# Mutating a nanobody against CbpM

The target is the chaperone modulatory protein CbpM from Gammaproteobacteria.

Target sequence: MATHAEIMICTDELCQRISVTVTDMREIVAHGIIEPVNADPDDWQFTPETATLAARAVRLHRDLQIDWPGVALALELLDELQQLKRENRRLLRRLERFG

Starting nanobody, numbered sequentially along the chain: QVQLVESGGGLVQAGGSLRLSCAVSGRTDDITAYGWFRQAPGKEREFVAGIIVEDGTTYVADSAKGRFTISRDNAKNSVYLQMDSLKPEDTALYYCAAREGNPYLPLRKEYRYKYWGQGTQVTVSS

Predicted starting complex, target first:
């Protein structure tokens, strides 16, 4: 085992895990849906958390029948929604202290 | 509500080294990643390196691979950029930046960073 707890996933393994071709993976990266740790396209490596994000992207693409740019937009909007929900909960807690 | 202050820039000979520091203050609860960006005269600002708060994963631009290292010291509330083997083309104003949200969405995208420092100048002479 490595001397640290990090586990990196190569392109072929990620493609197998989420059931996409290498061509699809290149499009997913090119559209800014996920980002490899390193820039060399012949040696892309991904974190497990990035693999989870990629799986979500593939489900959106398949289930909603939207193209990769649409998936990228959807993921951005979902992330902003989560940030707004967190802020809303924080503001409600502050209001309880005043009420 | 987050403030970032860069330091450590200066004039250095080609082949030399510098360590940039970014002092982080304010409410950092929602910060999920930090990044270093740079802007050379007449060029667009570009990503140099980033670090994810949760697990310490780092991302480094191809132009800086093997020469620059980003790190973070939580106890000192600071982010660092170690720059080795400096080249004249590294001459730029270097910015520290911080972002919220899912850090595994692209770290290299400038528009995702909410807080920015004023920048520190790095000049590499031949």
């Amino acid at each position: 085992m490595a001397t640290h707890a990090e586990i990196m996933i190569c392109t072929d393994e990620l493609c197998q895990r989420i059931s996409v071709t290498v061509t699809d993976m290149r499009e997913i990266v090119a559209h800014g849906i996920i980002e490899p740790v390193n820039a060399d396209p012949d040696d892309w490596q991904f974190t497990p958390e990035t693999a989870t994000l990629a799986a979500r992207a593939v489900r959106l693409h398949r289930d909603l029948q939207i193209d990769w740019p649409g998936v990228a937009l959807a993921l951005e909007l979902l992330d902003e929604l989560q940030q707004l929900k967190r802020e809303n909960r924080r503001l409600l807690r502050r209001l309880e202290r005043f009420g | 509500q987050v403030q970032l202050v860069e330091s450590g820039g200066g004039l250095v000979q080609a082949g030399g080294s510098l360590r940039l520091s970014c002092a982080v203050s304010g409410r950092t609860d929602d910060i999920t990643a930090y990044g270093w960006f740079r802007q050379a005269p007449g060029k667009e600002r570009e990503f140099v390196a980033g670090i994810i708060v949760e697990d310490g994963t780092t991302y480094v631009a191809d132009s800086a691979k093997g020469r620059f290292t980003i790190s973070r010291d939580n106890a000192k509330n600071s982010v660092y950029l170690q720059m080795d083997s400096l080249k004249p083309e590294d001459t730029a104003l270097y910015y520290c930046a911080a972002r919220e949200g899912n850090p595994y969405l692209p770290l290299r995208k400038e528009y995702r960073y909410k807080y920015w420092g004023q920048g520190t100048q790095v000049t590499v002479s031949s």

All structures and binding effects described here are computed predictions, not measurements.

## 1. E100F/Y104D/L107P

In the nanobody's CDR3, E100 grazes target Q83, Y104 rests against target T47 and E49, and the L107 backbone hydrogen-bonds to target E35.

Predicted binding is greatly reduced, with no reliable pose. Proline cannot donate a backbone hydrogen bond and aspartate may repel target E49, but neither effect is isolated.

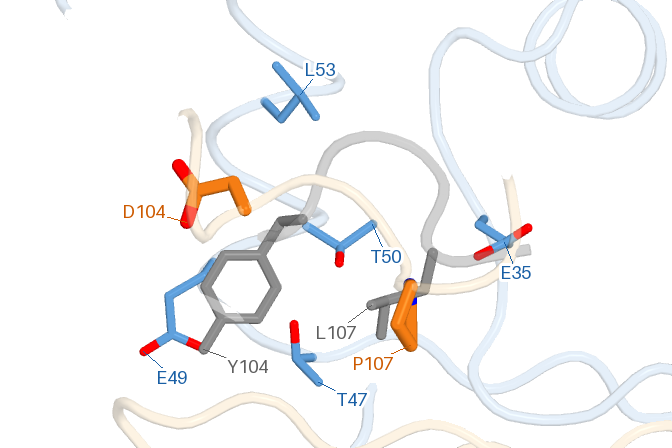
Y104D/L107P overlaid on the parent pose, with old side chains gray, new ones orange, and target residues including E35, T47 and E49 blue. In every panel, a dashed line is a polar contact in that particular model; some don't hold up in repeat predictions, and the text doesn't count them.

## 2. E54K/T57L/E100R

In CDR2, E54 has no steady partner and T57 skims target M8, V37 and T47. E100 grazes target Q83.

Predicted affinity is higher, and this variant becomes the parent sequence. L57 packs against target A2 and V37, K54 brushes target E49, and R100 still grazes target Q83. Added hydrophobic contact may help, as may replacing acids with bases opposite an acidic surface.

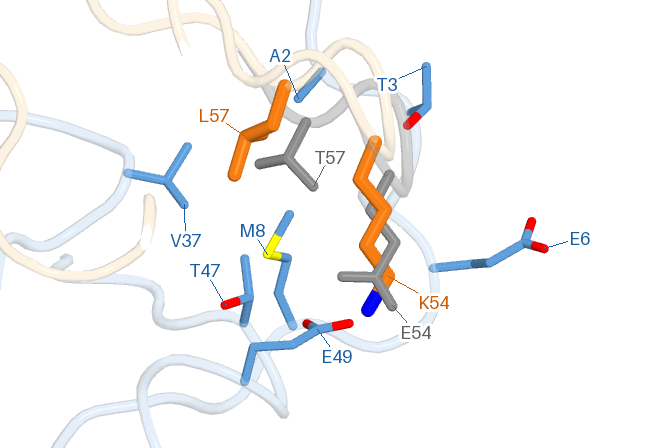
T57L/E54K near target A2, V37 and E49.

## 3. K54S/L57T/R100E

K54 and R100 lightly touch target E49 and Q83, respectively, while L57 lies against target A2 and V37.

The variant is predicted to bind worse. T57 hydrogen-bonds to target H4, and S54 has no stable contact. Undoing the added positive charge and leucine packing plausibly explains the loss.

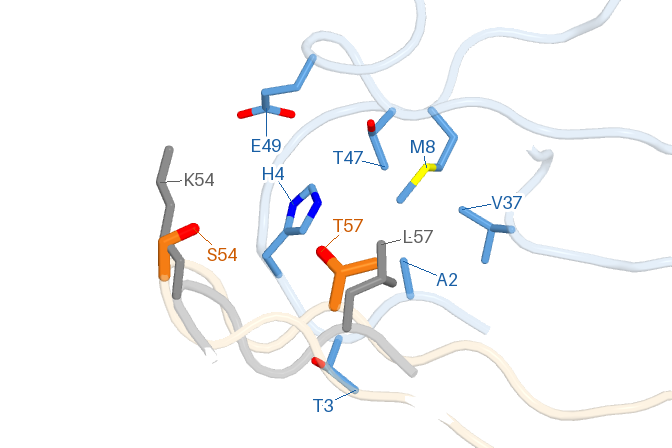
L57T/K54S near target H4, V37 and E49.

## 4. Y59S/Y104F/L105A

Y59 in CDR2 contacts target E35 and V37. In CDR3, Y104 meets target E49, and L105 meets target L53 and D79.

Predicted affinity is much lower, and the complex cannot be modelled confidently. All three side chains shrink, so lost packing is a likely cause.

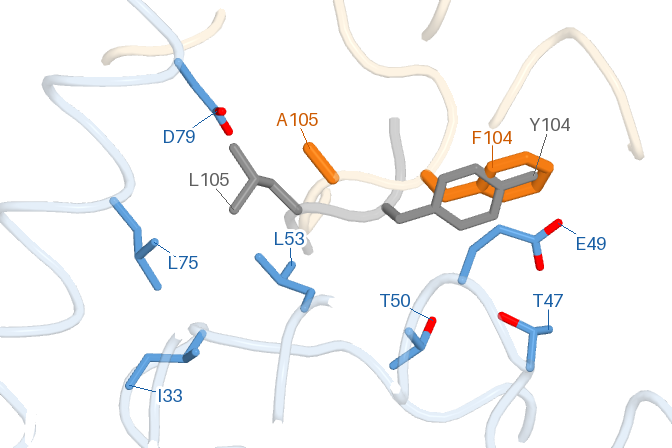
Y104F/L105A near target E49, L53 and D79.

## 5. L57N/N102L/R108G

L57 contacts target A2 and V37. In CDR3, N102 makes a backbone hydrogen bond to target D79, and R108 a salt bridge with target E35.

The combination is predicted to be strongly deleterious, leaving no trustworthy pose. Removing the salt bridge and the leucine contact could both contribute.

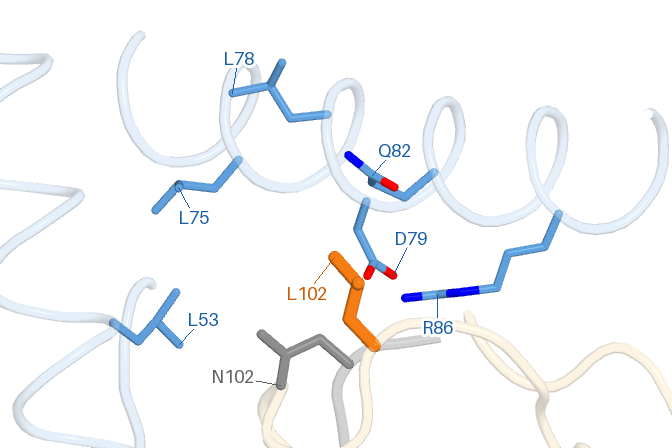
N102L overlaid on the parent pose, near target L53 and D79.

## 6. G56A/T58L/Y111L

In CDR2, G56 brushes target T3, and T58 hydrogen-bonds to the backbone of target M1. Y111 in CDR3 rests on target E76 and hydrogen-bonds to it.

Predicted binding is essentially unchanged, and the parent sequence stays. A56 and L111 lack steady contacts, and L58 only skims target V37. Nanobody K109 gains a salt bridge with target E76, perhaps compensating for the tyrosine.

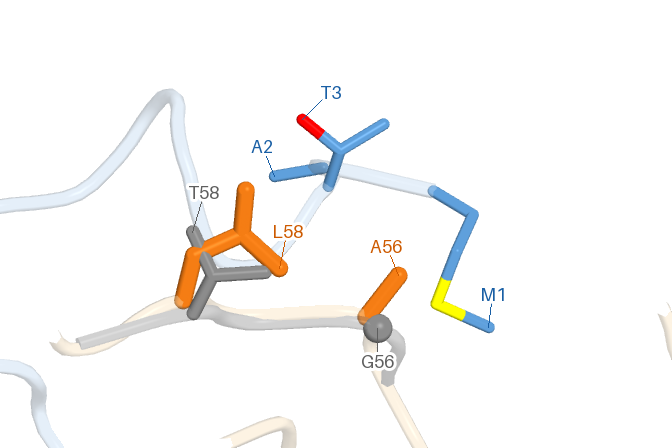
T58L/G56A near target M1, A2 and T3.

## 7. G56A/L57A/P106I

G56 brushes target T3, L57 contacts target A2 and V37, and P106 in CDR3 nestles against the target loop from G32 to E35.

This variant is predicted to bind far worse. Neither alanine holds a contact, while I106 touches target E76 and bonds backbone to backbone with target G32. G56A was tolerated in variant 6, so lost leucine packing or a poorly fitting isoleucine seems more likely responsible.

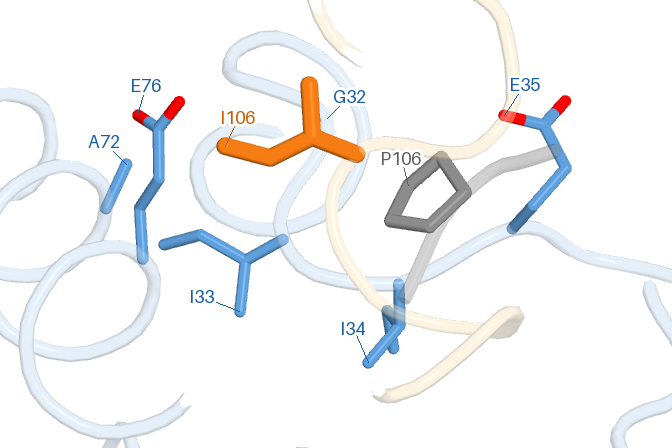
P106I near target G32, E35 and E76.

## 8. R27P/D55L/T58S

R27 in CDR1 pairs with target E87 and lies against the like-charged target R90. D55 in CDR2 sits near target E49, and T58 hydrogen-bonds to the target M1 backbone.

Predicted binding is sharply reduced. P27 has no steady contact, L55 meets target A5, and S58 skims target V37. Proline may cost the most, since it removes a salt bridge and could distort CDR1.

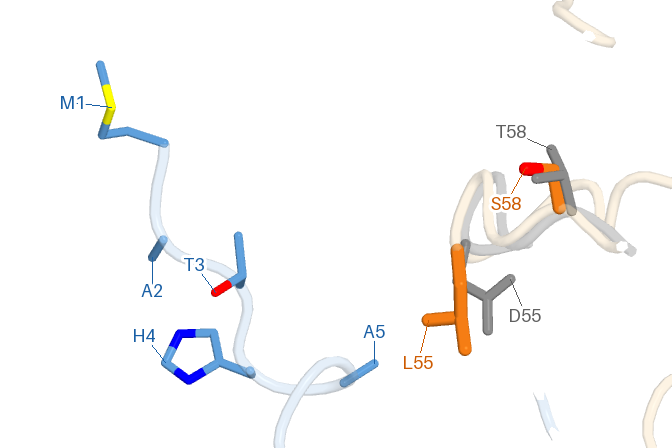
D55L/T58S near target M1 and A5.

## 9. P106T/Y111K

P106 sits against target G32 through E35, and Y111 hydrogen-bonds to target E76.

Predicted binding is improved, and both mutations carry forward. T106 hydrogen-bonds to target E35, while K111 has no fixed partner. Nanobody L105 now reaches target L75, and K109 pairs with target E76. A small hydroxyl side chain and extra positive charge may both suit these acidic surroundings.

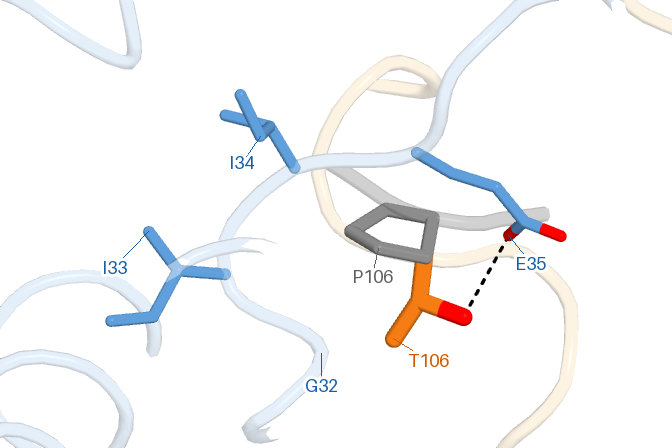
P106T beside target G32, I33, I34 and E35.

## 10. L105F/L107P

L105 packs against target L53, L75 and D79, whereas L107 only grazes target E35.

Predicted affinity is lower. F105 keeps target L53 and L75 but trades D79 for E76, and P107 rests on target E35. Nanobody K109 loses its salt bridge. A bulkier ring or a stiffer backbone may disturb the seating of CDR3.

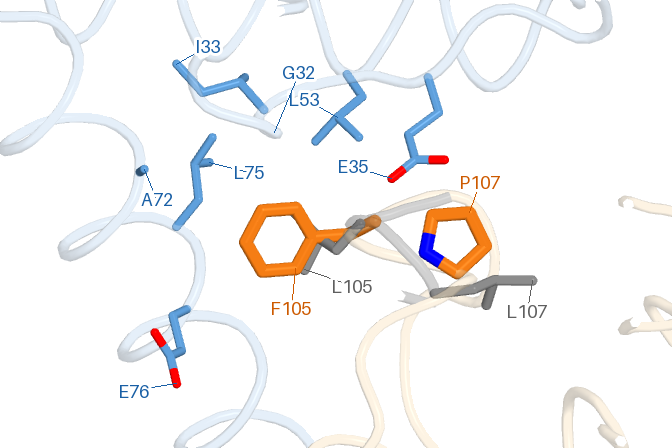
L105F/L107P near target E35, L53 and L75.

## 11. G101S/K109S/R112E

Within CDR3, G101 brushes target D79 and Q83, while K109 and R112 form salt bridges with target E76 and D79, respectively.

These mutations are predicted to be highly deleterious, and no dependable pose emerges. Both positive charges disappear, and the target's acids probably repel the new glutamate.

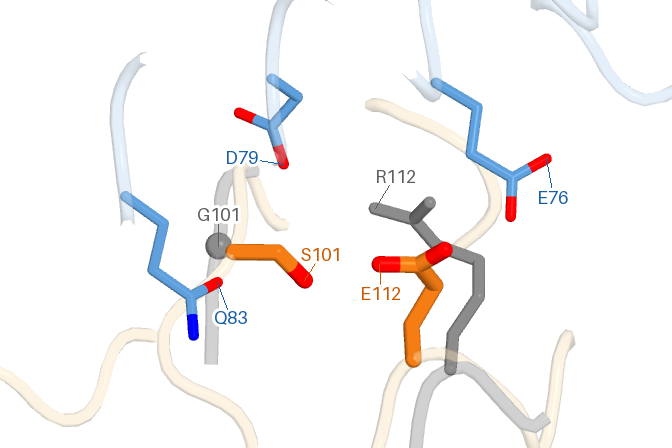
R112E/G101S near target E76, D79 and Q83.

## 12. R27Y/N102T/Y104D

R27 lies near target R90, N102 makes its backbone hydrogen bond to target D79, and Y104 leans on target E49.

Predicted affinity is far lower, with the nanobody's placement uncertain. As in variant 1, an acid replacing the ring beside target E49 is a plausible cause, though other mutations again accompany it.

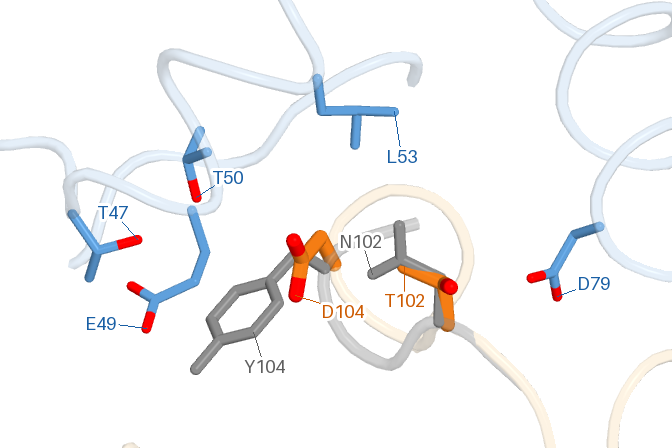
Y104D/N102T overlaid on the parent pose, near target E49 and D79.

## 13. N102Q/L105H/L107G

N102 bonds to target D79, L105 contacts target L53, L75 and D79, and L107 skims target E35.

The variant is predicted to bind much worse, and the pose shifts. Q102 keeps the backbone bond and touches target L53. H105 contacts both target leucines and hydrogen-bonds to the target I33 backbone. These contacts do not explain the loss, although polar histidine may suit this hydrophobic patch poorly and glycine may loosen the loop.

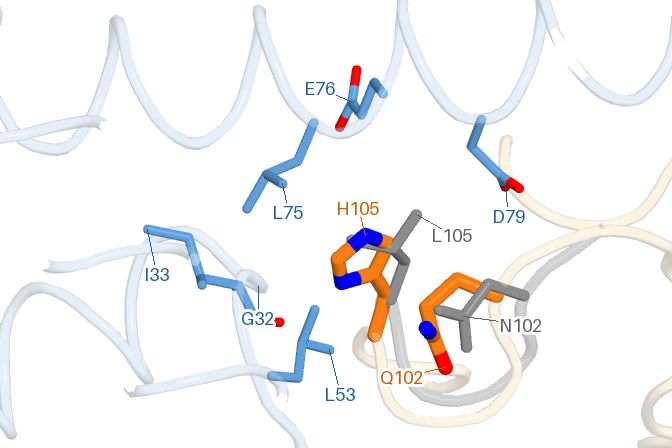
L105H/N102Q near target I33, L53, L75 and D79.

## 14. R27K/T58I/G101Y

R27 is near target R90, T58 now lacks a steady partner, and G101 lightly touches target D79 and Q83.

Predicted binding is severely reduced, without a credible pose. So few existing contacts offer little explanation, but tyrosine may not fit where glycine sits.

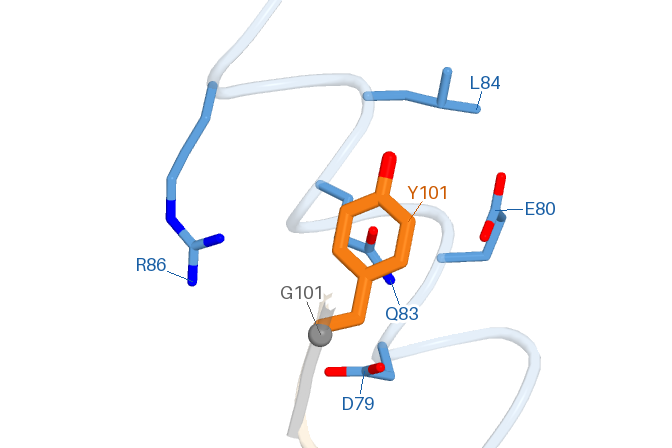
G101Y overlaid on the parent pose, near target D79 and Q83.

## 15. T32S/D55S/K109N

T32 in CDR1 makes no lasting contact, D55 lies near the like-charged target E49, and K109 pairs with target E76.

The set is predicted to be beneficial and enters the parent sequence. Neither serine has a steady partner, and N109 hydrogen-bonds to target E76. Nanobody R27 regains its salt bridge with target E87, while K54 loses one with target E49. Relieving repulsion at position 55 may contribute.

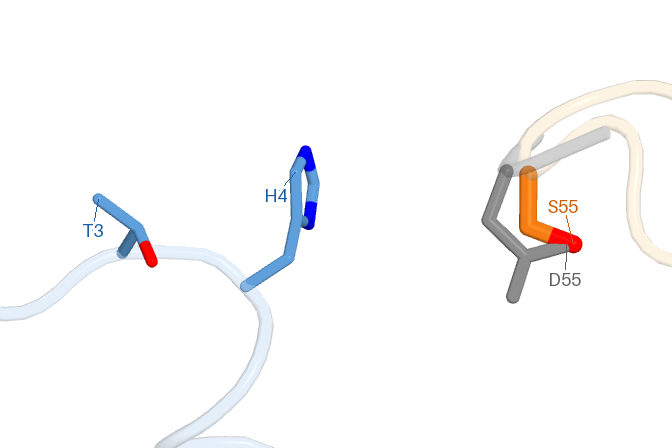
D55S near target T3 and H4.

## 16. R27D/Y104I

R27 pairs with target E87 and rests against target R90. Y104 spans target T47, E49 and T50.

Predicted affinity is much lower, and no pose is well supported. Aspartate may repel target E87, and isoleucine probably cannot cover the same surface as tyrosine.

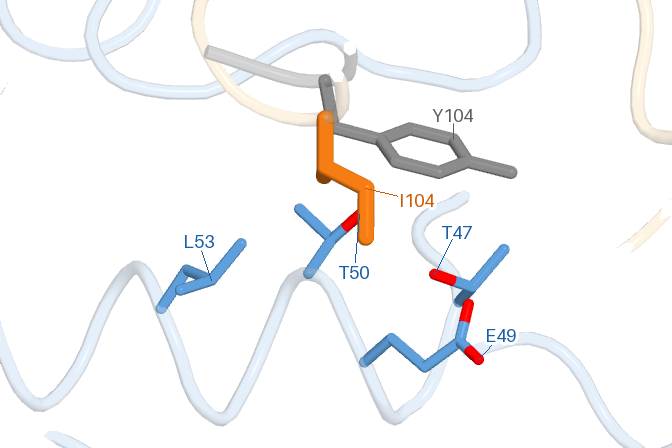
Y104I near target T47, E49 and T50.

## What the predictions favor

The best design is variant 15: QVQLVESGGGLVQAGGSLRLSCAVSGRTDDISAYGWFRQAPGKEREFVAGIIVKSGLTYVADSAKGRFTISRDNAKNSVYLQMDSLKPEDTALYYCAARRGNPYLTLRNEKRYKYWGQGTQVTVSS

It carries T32S/E54K/D55S/T57L/E100R/P106T/K109N/Y111K and is predicted to bind far better than the starting nanobody, with a confidently modelled interface.

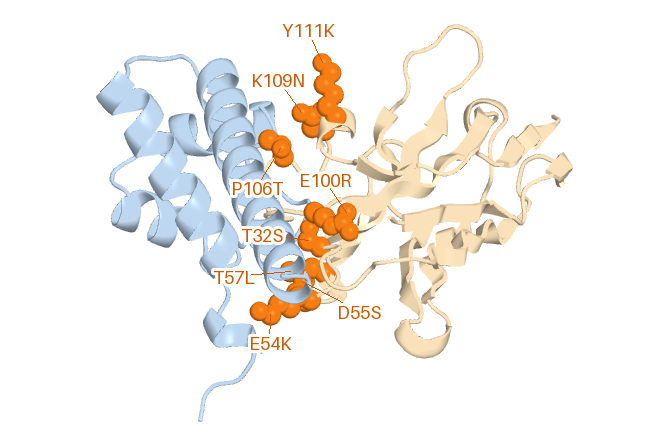
The final complex, with the target pale blue, the nanobody pale orange, and side chains that differ from the start as orange spheres.

CDR3 carries most of the interface. Because mutations always come in groups, preferences at single positions are inferences. The predictions favor tyrosine at 104 against target T47, E49 and T50, and leucine at 105 against target L53 and L75. Small polar residues suit 102, 106 and 109, with hydrogen bonds to target D79 or E76. Arginines at 108 and 112 pair with target E35 and D79, respectively. Outside CDR3, R27 pairs with target E87 and Y59 rests on target E35.

The predictions also favor removing acids at nanobody positions 54, 55 and 100, and they tolerate losing Y111. They disfavor variants that put acids at 27, 104 or 112, proline at 27 or 107, or bulk at 101, as well as those that replace Y104 or L105.